# Shaping a minibinder for an iron-sulfur subunit

The target is the ubiquinol-cytochrome c reductase iron-sulfur subunit from Mesorhizobium.

Target sequence: MFGHQTRKVDPIEVDASSLTSGTSLVVTWRDKRVVVRHRTEKEGKDGEAVNLADLKDPIARNANLPADAPATDANRAAPGKEAWIVMVQICTHLGCIPVGQEGDAGGWLCPCHGSQYDGAGRIRKGPAPENMAVPVFQFIPNTKIRIG

Starting minibinder, 73 residues: DEKEEYKLIYRFISRGNNFYFIADDPDGRLVLEIQVDKEGLKEVLKNLKEKLKDADEFNKLILEELIKKLEAA

Structure prediction before any mutation:
Amino acid sequence: MFGHQTRKVDPIEVDASSLTSGTSLVVTWRDKRVVVRHRTEKEGKDGEAVNLADLKDPIARNANLPADAPATDANRAAPGKEAWIVMVQICTHLGCIPVGQEGDAGGWLCPCHGSQYDGAGRIRKGPAPENMAVPVFQFIPNTKIRIG
Amino acid sequence: DEKEEYKLIYRFISRGNNFYFIADDPDGRLVLEIQVDKEGLKEVLKNLKEKLKDADEFNKLILEELIKKLEAA
Repeated sequence: MFGHQTRKVDPIEVDASSLTSGTSLVVTWRDKRVVVRHRTEKEGKDGEAVNLADLKDPIARNANLPADAPATDANRAAPGKEAWIVMVQICTHLGCIPVGQEGDAGGWLCPCHGSQYDGAGRIRKGPAPENMAVPVFQFIPNTKIRIG
Repeated sequence: DEKEEYKLIYRFISRGNNFYFIADDPDGRLVLEIQVDKEGLKEVLKNLKEKLKDADEFNKLILEELIKKLEAA
């Protein structure tokens, strides 16, 4: 179901089959908070509509892509799984935990200094310098996800 | 599955636009956290109940408690 992560295991496998639109699962990987979110249709459309020229951090920050990959919504997700976001849910400013479905960018709001991330976890406003990191991950047919 | 039959410690929190279901181990370490948008809760409940039918013993425990908390919310 939601995974068997009870210890420091690397890689981990997450069973996201019960995560329908508008739900998220948080697990620990390498002592980091990792969120797996099944975005709503609106979140996906809003993410696709973002003009890349308006991004504060134009780099995808996705360990599965080349280091210079642009921060398109598609490059924040996986091919064929565009509704899903898998990322380290740690603010890139000073390490506070952004809160989901809050803020003015339709994504995450960091309560410490007001950094706002959009629905793809891309920094849009505030002091954080980078998009939240997408770790190495892959879907294992349908809805199982290997992280690491 | 028998080595995983220790009792999880559940917390259920309503904050902002989400419900949070948090399961910790006896040492206080996060086992999992499930966040559910308050909008669309009815559809989420339907899907969780469907998934319960095929759940293994551990996932059944988690799903039953989660569904119970969401229905009481």

Every structure and every effect on binding described here comes from computation, not from an experiment.

## The binder's third strand

Round 1 makes four replacements in the binder: Tyr6Phe, Ile34Met, Gln35Glu and Leu63Met. Predicted affinity stands far below that of the parent, meaning the best design so far, which at this point is the starting one.

In the third strand, Ile34 rests against target Phe2, whereas Met34 lies against target Leu19 and Thr23. Position 63, in the second helix, also lets go of Phe2, while Phe6, in a binder loop, finds target Gln5. Glu35 keeps the backbone hydrogen bond to target Ser24 but no longer packs against it. The lost packing or the new charge could be responsible, and this round cannot separate them.

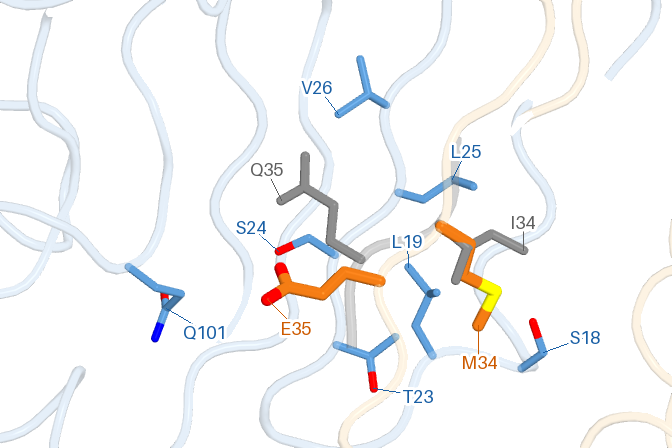
Gln35Glu and Ile34Met near target Leu19, Thr23 and Ser24, with old side chains in gray, new ones in orange and target residues in blue. In every panel, a dashed line is a polar contact in that particular model; a bond that most other predictions lack is treated as absent in the text.

Round 2 tries Gln35Lys alone. The binder bearing it is predicted to engage the target far less tightly than the parent does. Gln35 pairs its backbone with target Ser24 and nestles against that residue, but with lysine the binder cannot be placed reliably. One possible reason is that a positive charge sits poorly so near target Arg37.

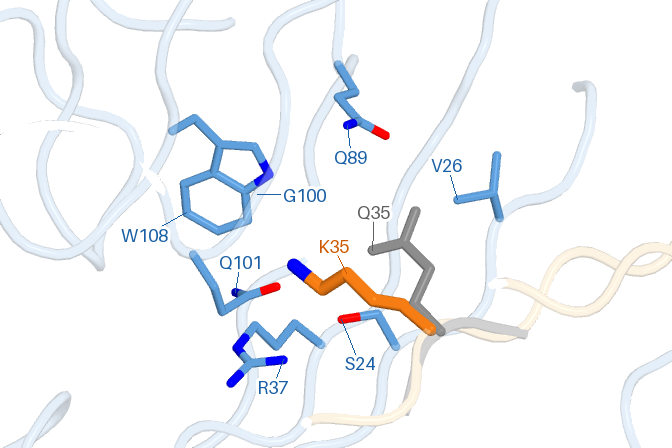
Gln35Lys laid onto the parent's pose, beside target Ser24, Arg37 and Gln101.

Round 3 moves along the strand to Glu33Gln. With this replacement, the binder may well bind much less avidly, according to the prediction. Glu33 makes a backbone hydrogen bond with target Val26, packs against it, and forms a salt bridge with target Arg33. Glutamine keeps both Val26 contacts but, being neutral, gives up the salt bridge.

Binder Arg15 also loses its bridge to target Glu102, and a new contact between binder Leu32 and target Leu25 does not compensate. Since glutamate and glutamine have nearly the same shape, the charge is probably what matters.

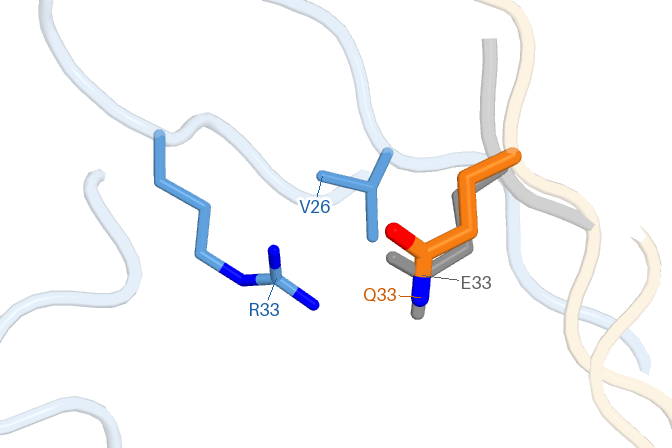
Glu33Gln with target Val26 and Arg33.

## Around the strand's end and along the helices

Round 4 combines Leu30Phe, Asp37Glu, Lys51Glu and Asn59Thr. All told, this variant is computed to bind far more weakly. In the parent, loop residue Leu30 grazes target Val26 and Thr28, and Asp37 pairs with target Gly22. Lys51, in the first helix, lies against target Ser17 and Ser18, and Asn59, in the second, meets target Met1. The variant has no dependable bound structure, so the loss cannot be traced to any one of these.

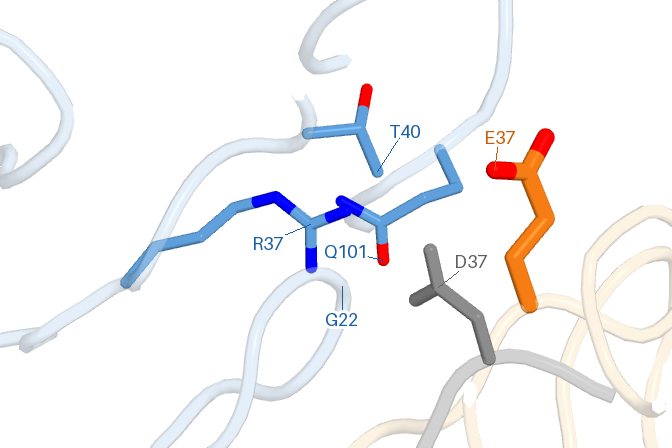
Asp37Glu with target Gly22, Arg37, Thr40 and Gln101.

Round 5 evaluates Lys51Leu, and the predicted effect on binding is strongly unfavorable. Leucine still touches target Ser18 but drops Ser17, and the salt bridge between binder Arg15 and target Glu102 disappears. A branched hydrocarbon cannot hydrogen-bond to serine, so this polar target loop probably prefers a long side chain with a polar tip.

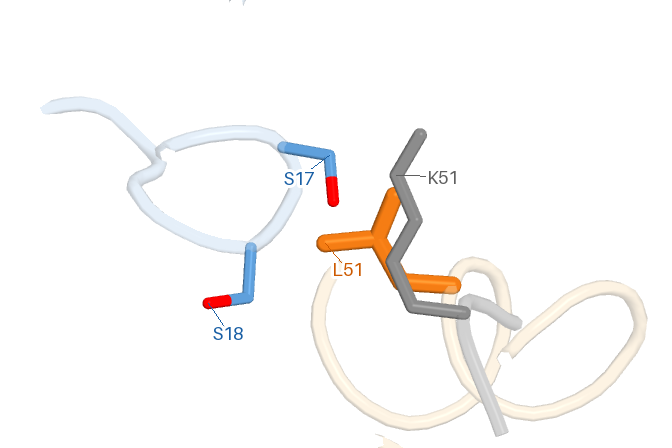
Lys51Leu beside target Ser17 and Ser18.

Round 6 brings Asn18Gly, Glu33Ala, Ile34Glu and Asn59Glu. In terms of modelled binding, the set is a large step backward from the parent. No convincing complex emerges, leaving only the old contacts as clues. The replacements remove the side chains that hydrogen-bond to target Gln101 (Asn18, in the second strand) and bridge to target Arg33 (Glu33). They also put acids where Ile34 and Asn59 meet the target's nonpolar Phe2 and Met1. Any of these could hurt.

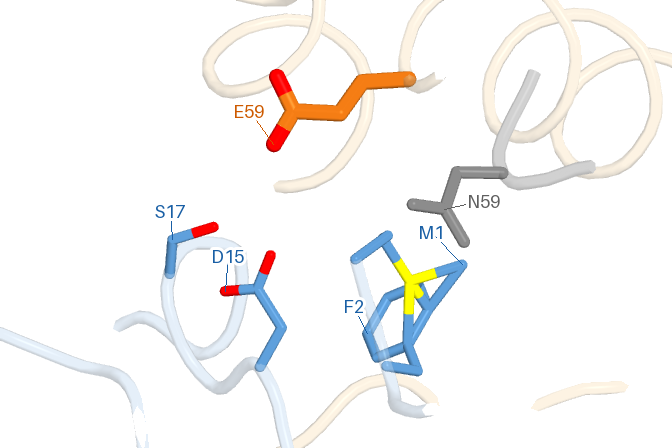
Asn59Glu laid onto the parent's pose, near target Met1, Phe2, Asp15 and Ser17.

Round 7 takes Asp37Glu by itself. Predicted affinity after this replacement stands above that of the parent. Asp37 has a backbone hydrogen bond to target Gly22 and a salt bridge to target Arg37, but it also sits close to the negative charge of target Glu43. Glutamate, one carbon longer, keeps only the packing against Gly22.

Meanwhile, binder Gln35 gains hydrogen bonds to the backbone of target Gly22 and Ser24, and binder Arg29 gains a salt bridge with target Asp31. These additions and the relief from repulsion plausibly outweigh the losses. Asp37Glu is carried forward in the new parent. Its presence in round 4 shows how a useful replacement can be hidden by its companions.

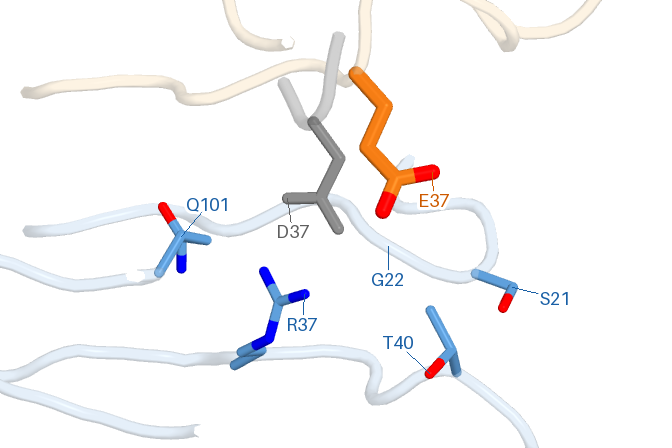
Asp37Glu among target Ser21, Gly22, Arg37 and Thr40.

Round 8 introduces Glu33Met, Glu43Gln, Lys51Leu and Asp56His. The binder bearing them is expected to engage the target far less tightly than the parent does. Its placement is too uncertain to read contacts from. However, methionine cannot replace the salt bridge to target Arg33, and leucine cannot supply the hydrogen bond that Lys51 now makes to target Ser17. Both echo earlier single replacements. In the parent, binder Glu43 leans on target Thr20 and loop residue Asp56 has no lasting contact, but their share of the loss is unknown.

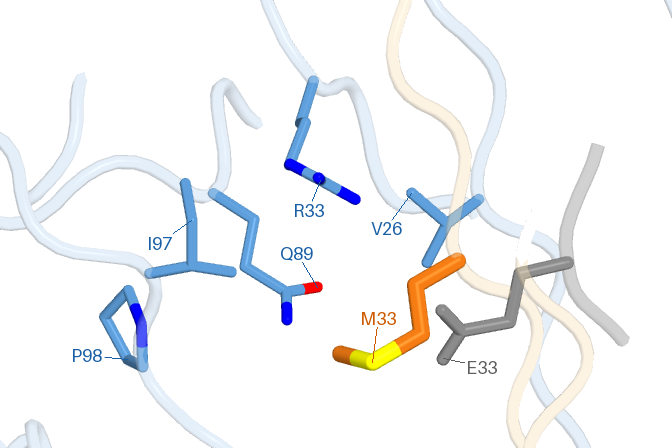
Glu33Met with target Val26, Arg33, Gln89 and Ile97.

## Hydrophobic positions in the helices and strand

Round 9 makes the replacement Leu41Ala in the first helix. With it, the binder is predicted to bind much less avidly. Neither side chain stays in touch with the target, so direct contacts do not explain this. Elsewhere, binder Arg29 loses target Asp31 and binder Leu63 loses target Met1, while binder Ile34 picks up target Leu25. Leucine may support the binder's own fold, holding other residues in position.

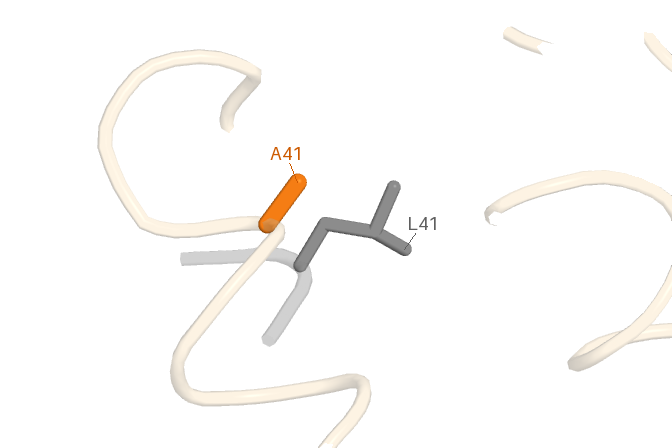
Leu41Ala, with no target residue close enough to be drawn.

Round 10 tests Leu32Arg in the third strand. Overall, the variant binds far more weakly in the prediction. Leu32 sits against target Phe2, whereas arginine lies along target Leu25 and Val27, and the binder shifts. The salt bridges to target Glu102 and Asp31 go, as does the backbone hydrogen bond from binder Leu30 to target Thr28. Binder Glu37 and Asp56 end up near like charges, target Glu43 and Asp15 respectively. A charged group seems ill suited to this nonpolar patch.

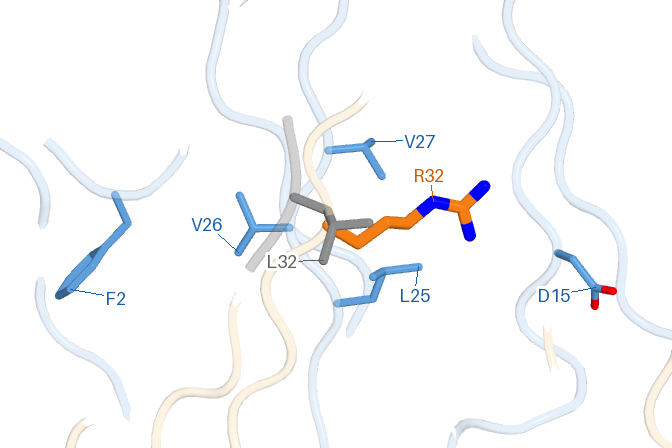
Leu32Arg near target Phe2, Leu25 and Val27.

Round 11 evaluates Glu2Pro, Lys3Ile, Leu48Glu and Leu66Phe together, and the computed verdict on binding is strongly unfavorable. Binder loop positions 2 and 3 make no stable contact before or after. Leu48 brushes target Met1, Phe2 and Ser18, of which glutamate retains only Ser18, and position 66 loses its light touch on Phe2.

The binder moves, giving up the Arg29 salt bridge and the Gln35 hydrogen bonds gained in round 7. A charge at position 48 might disturb the packing of the first helix, though no variant isolates it.

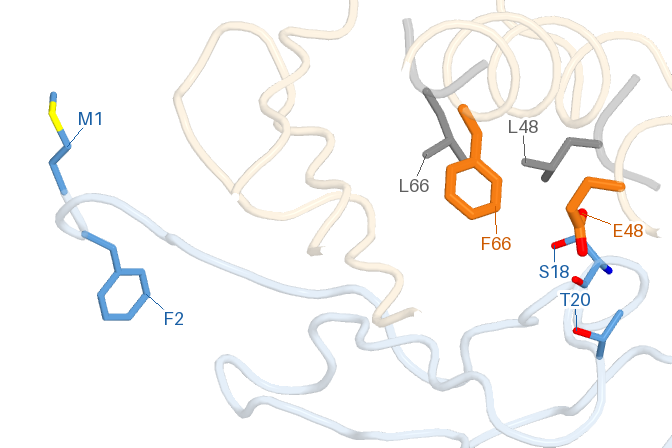
Leu48Glu and Leu66Phe with target Met1, Phe2, Ser18 and Thr20.

## Facing the target's serines

Round 12 tries Lys51Gln. For predicted binding, this is a step backward from the parent, though a smaller one than the earlier losses. Glutamine preserves the hydrogen bond to target Ser17 and the packing against Ser17 and Ser18, so the local contacts offer no explanation. Binder Arg29 does come up against target Arg7, and that meeting of positive charges may be the cost.

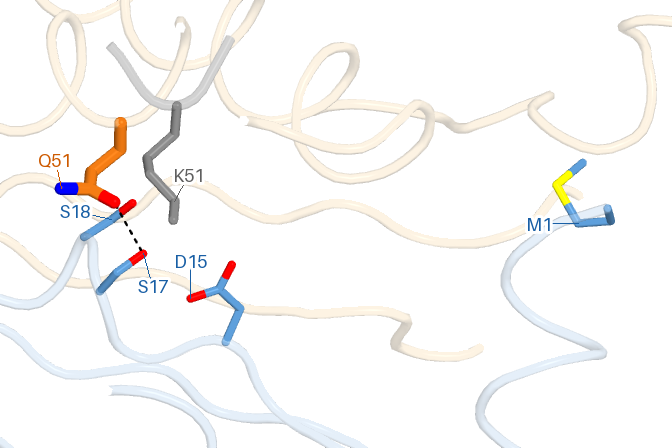
Lys51Gln near target Asp15, Ser17 and Ser18.

Round 13 shortens a strand residue with Gln35Asn. Modelled affinity falls far below that of the parent. By now Gln35 hydrogen-bonds to the backbone of target Gly22 and Ser24, also bonds to the side chains of target Ser24 and Arg37, and packs against target Thr23, Ser24 and Gln101. Asparagine offers the same amide on a shorter arm, yet yields no trustworthy binding arrangement. Together with the lysine result, this suggests that the site needs both glutamine's reach and its ability to donate and accept hydrogen bonds.

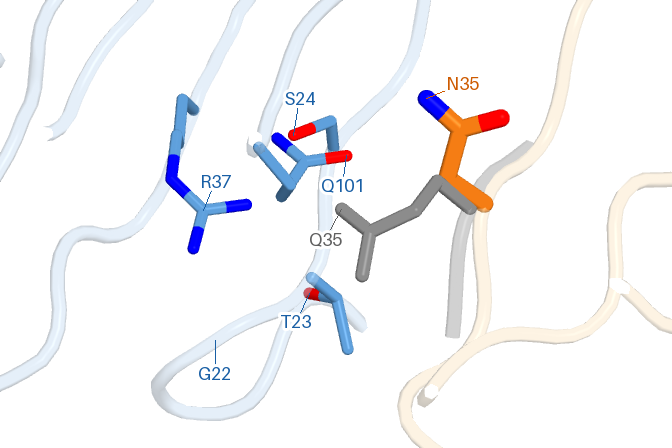
Gln35Asn laid onto the parent's pose, among target Gly22, Ser24, Arg37 and Gln101.

Round 14 combines Val44Leu, Leu45Ile, Lys51Gln and Leu66Ala, all in the helices. The binder bearing them is predicted to engage the target more tightly than the parent does. Val44 only skims target Thr20 and Thr23, but the binder shifts and the longer Leu44 settles against target Ser18, as does binder Leu48. Gln51 leaves target Ser17, packs against target Asp15, and hydrogen-bonds to Ser18 and to both the backbone and side chain of Asp15. Ile45 and Ala66 have no persistent target contact.

Binder Leu32 and Ile34 release target Phe2, with Leu32 moving to target Leu25, and binder Arg15 loses target Glu102. Since Lys51Gln alone is unfavorable, its new bonds probably depend on the other replacements repositioning the helix. The credit belongs to the group, and all four are carried forward.

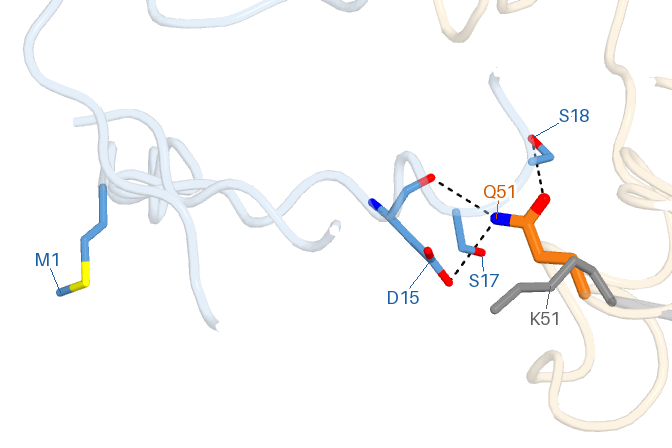
Lys51Gln with target Met1, Asp15, Ser17 and Ser18.

## The strands and first helix together

Round 15 makes Tyr20Leu, Glu33Leu, Gln35His and Glu43Asp. With these, the binder is expected to bind much less avidly. In the parent, Tyr20 of the second strand lightly touches target Gly100 and Gln101, and binder Glu43 rests on target Thr20. The variant's position on the target is unresolved. Likely suspects are the loss of the charge facing target Arg33 and a rigid ring in place of Gln35, since both positions are sensitive on their own.

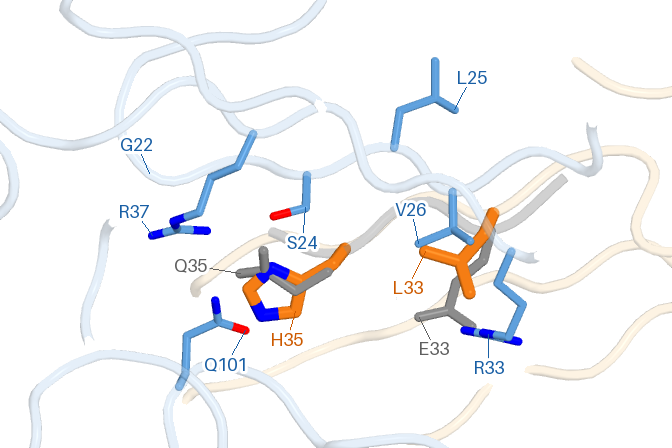
Gln35His and Glu33Leu laid onto the parent's pose, near target Ser24, Val26, Arg33 and Arg37.

Round 16 brings Leu32Gln, Ile34Glu, Glu43Val and Asn47Glu. Taken together, they give a variant computed to bind far more weakly. The parent's Leu32 packs against target Leu25, which Ile34 also grazes, so polar groups here may be unwelcome. Valine could lose the contact with target Thr20, and a glutamate side chain cannot donate the hydrogen bond that Asn47 makes to the backbone of target Ser18. Without a reliable structure for the variant, these remain inferences.

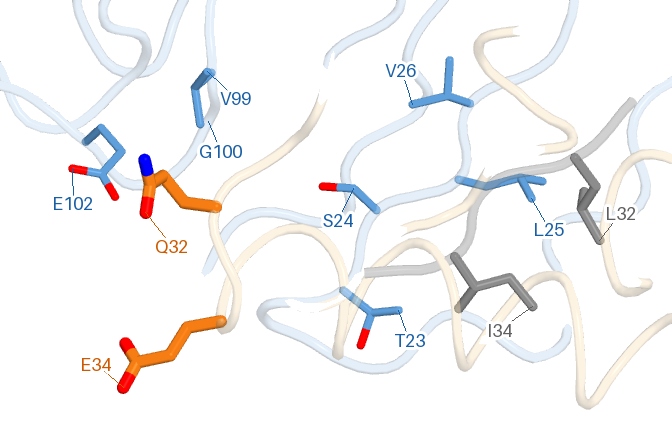
Leu32Gln and Ile34Glu laid onto the parent's pose, beside target Thr23, Ser24, Leu25 and Val26.

## What this target wants from a binder

The best design comes from round 14 and carries Asp37Glu, Val44Leu, Leu45Ile, Lys51Gln and Leu66Ala. It is predicted to bind far better than the start, with a confidently modelled interface.

Final sequence: DEKEEYKLIYRFISRGNNFYFIADDPDGRLVLEIQVEKEGLKELIKNLKEQLKDADEFNKLILEEAIKKLEAA

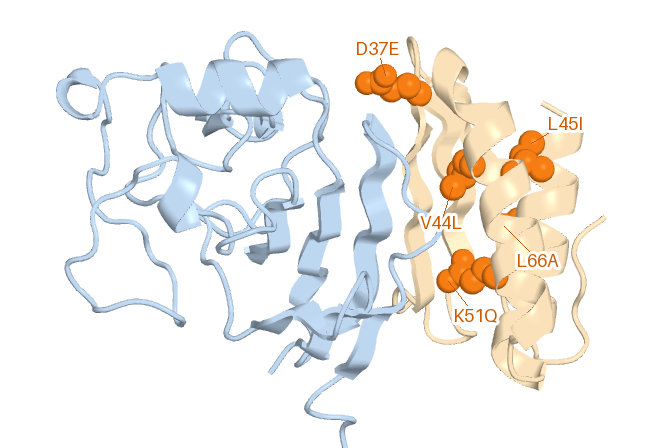
The whole final complex, with the target in pale blue, the binder in pale orange and side chains that differ from the start as orange spheres.

The predictions favor a binder strand that pairs backbone to backbone with target Ser24 and Val26. Along it, they favor a hydrophobic residue at 32 against target Leu25, a negative charge at 33 for target Arg33, and glutamine at 35 to reach target Gly22, Ser24 and Arg37. Glutamate is preferred to aspartate at 37. Just before the strand, binder Leu30 adds packing and a backbone hydrogen bond to target Thr28.

They also favor a first helix that covers the target from Asp15 to Thr20. Binder Glu43 meets Thr20, while Leu44, Asn47 and Leu48 gather around Ser18. Position 51 does best with a long polar side chain, and glutamine is favored only alongside the other helix replacements.

The predictions argue against neutralizing binder Glu33, shortening or charging Gln35, and placing arginine at 32 or leucine at 51. They also disfavor trimming Leu41 to alanine, even though it makes no lasting contact with the target.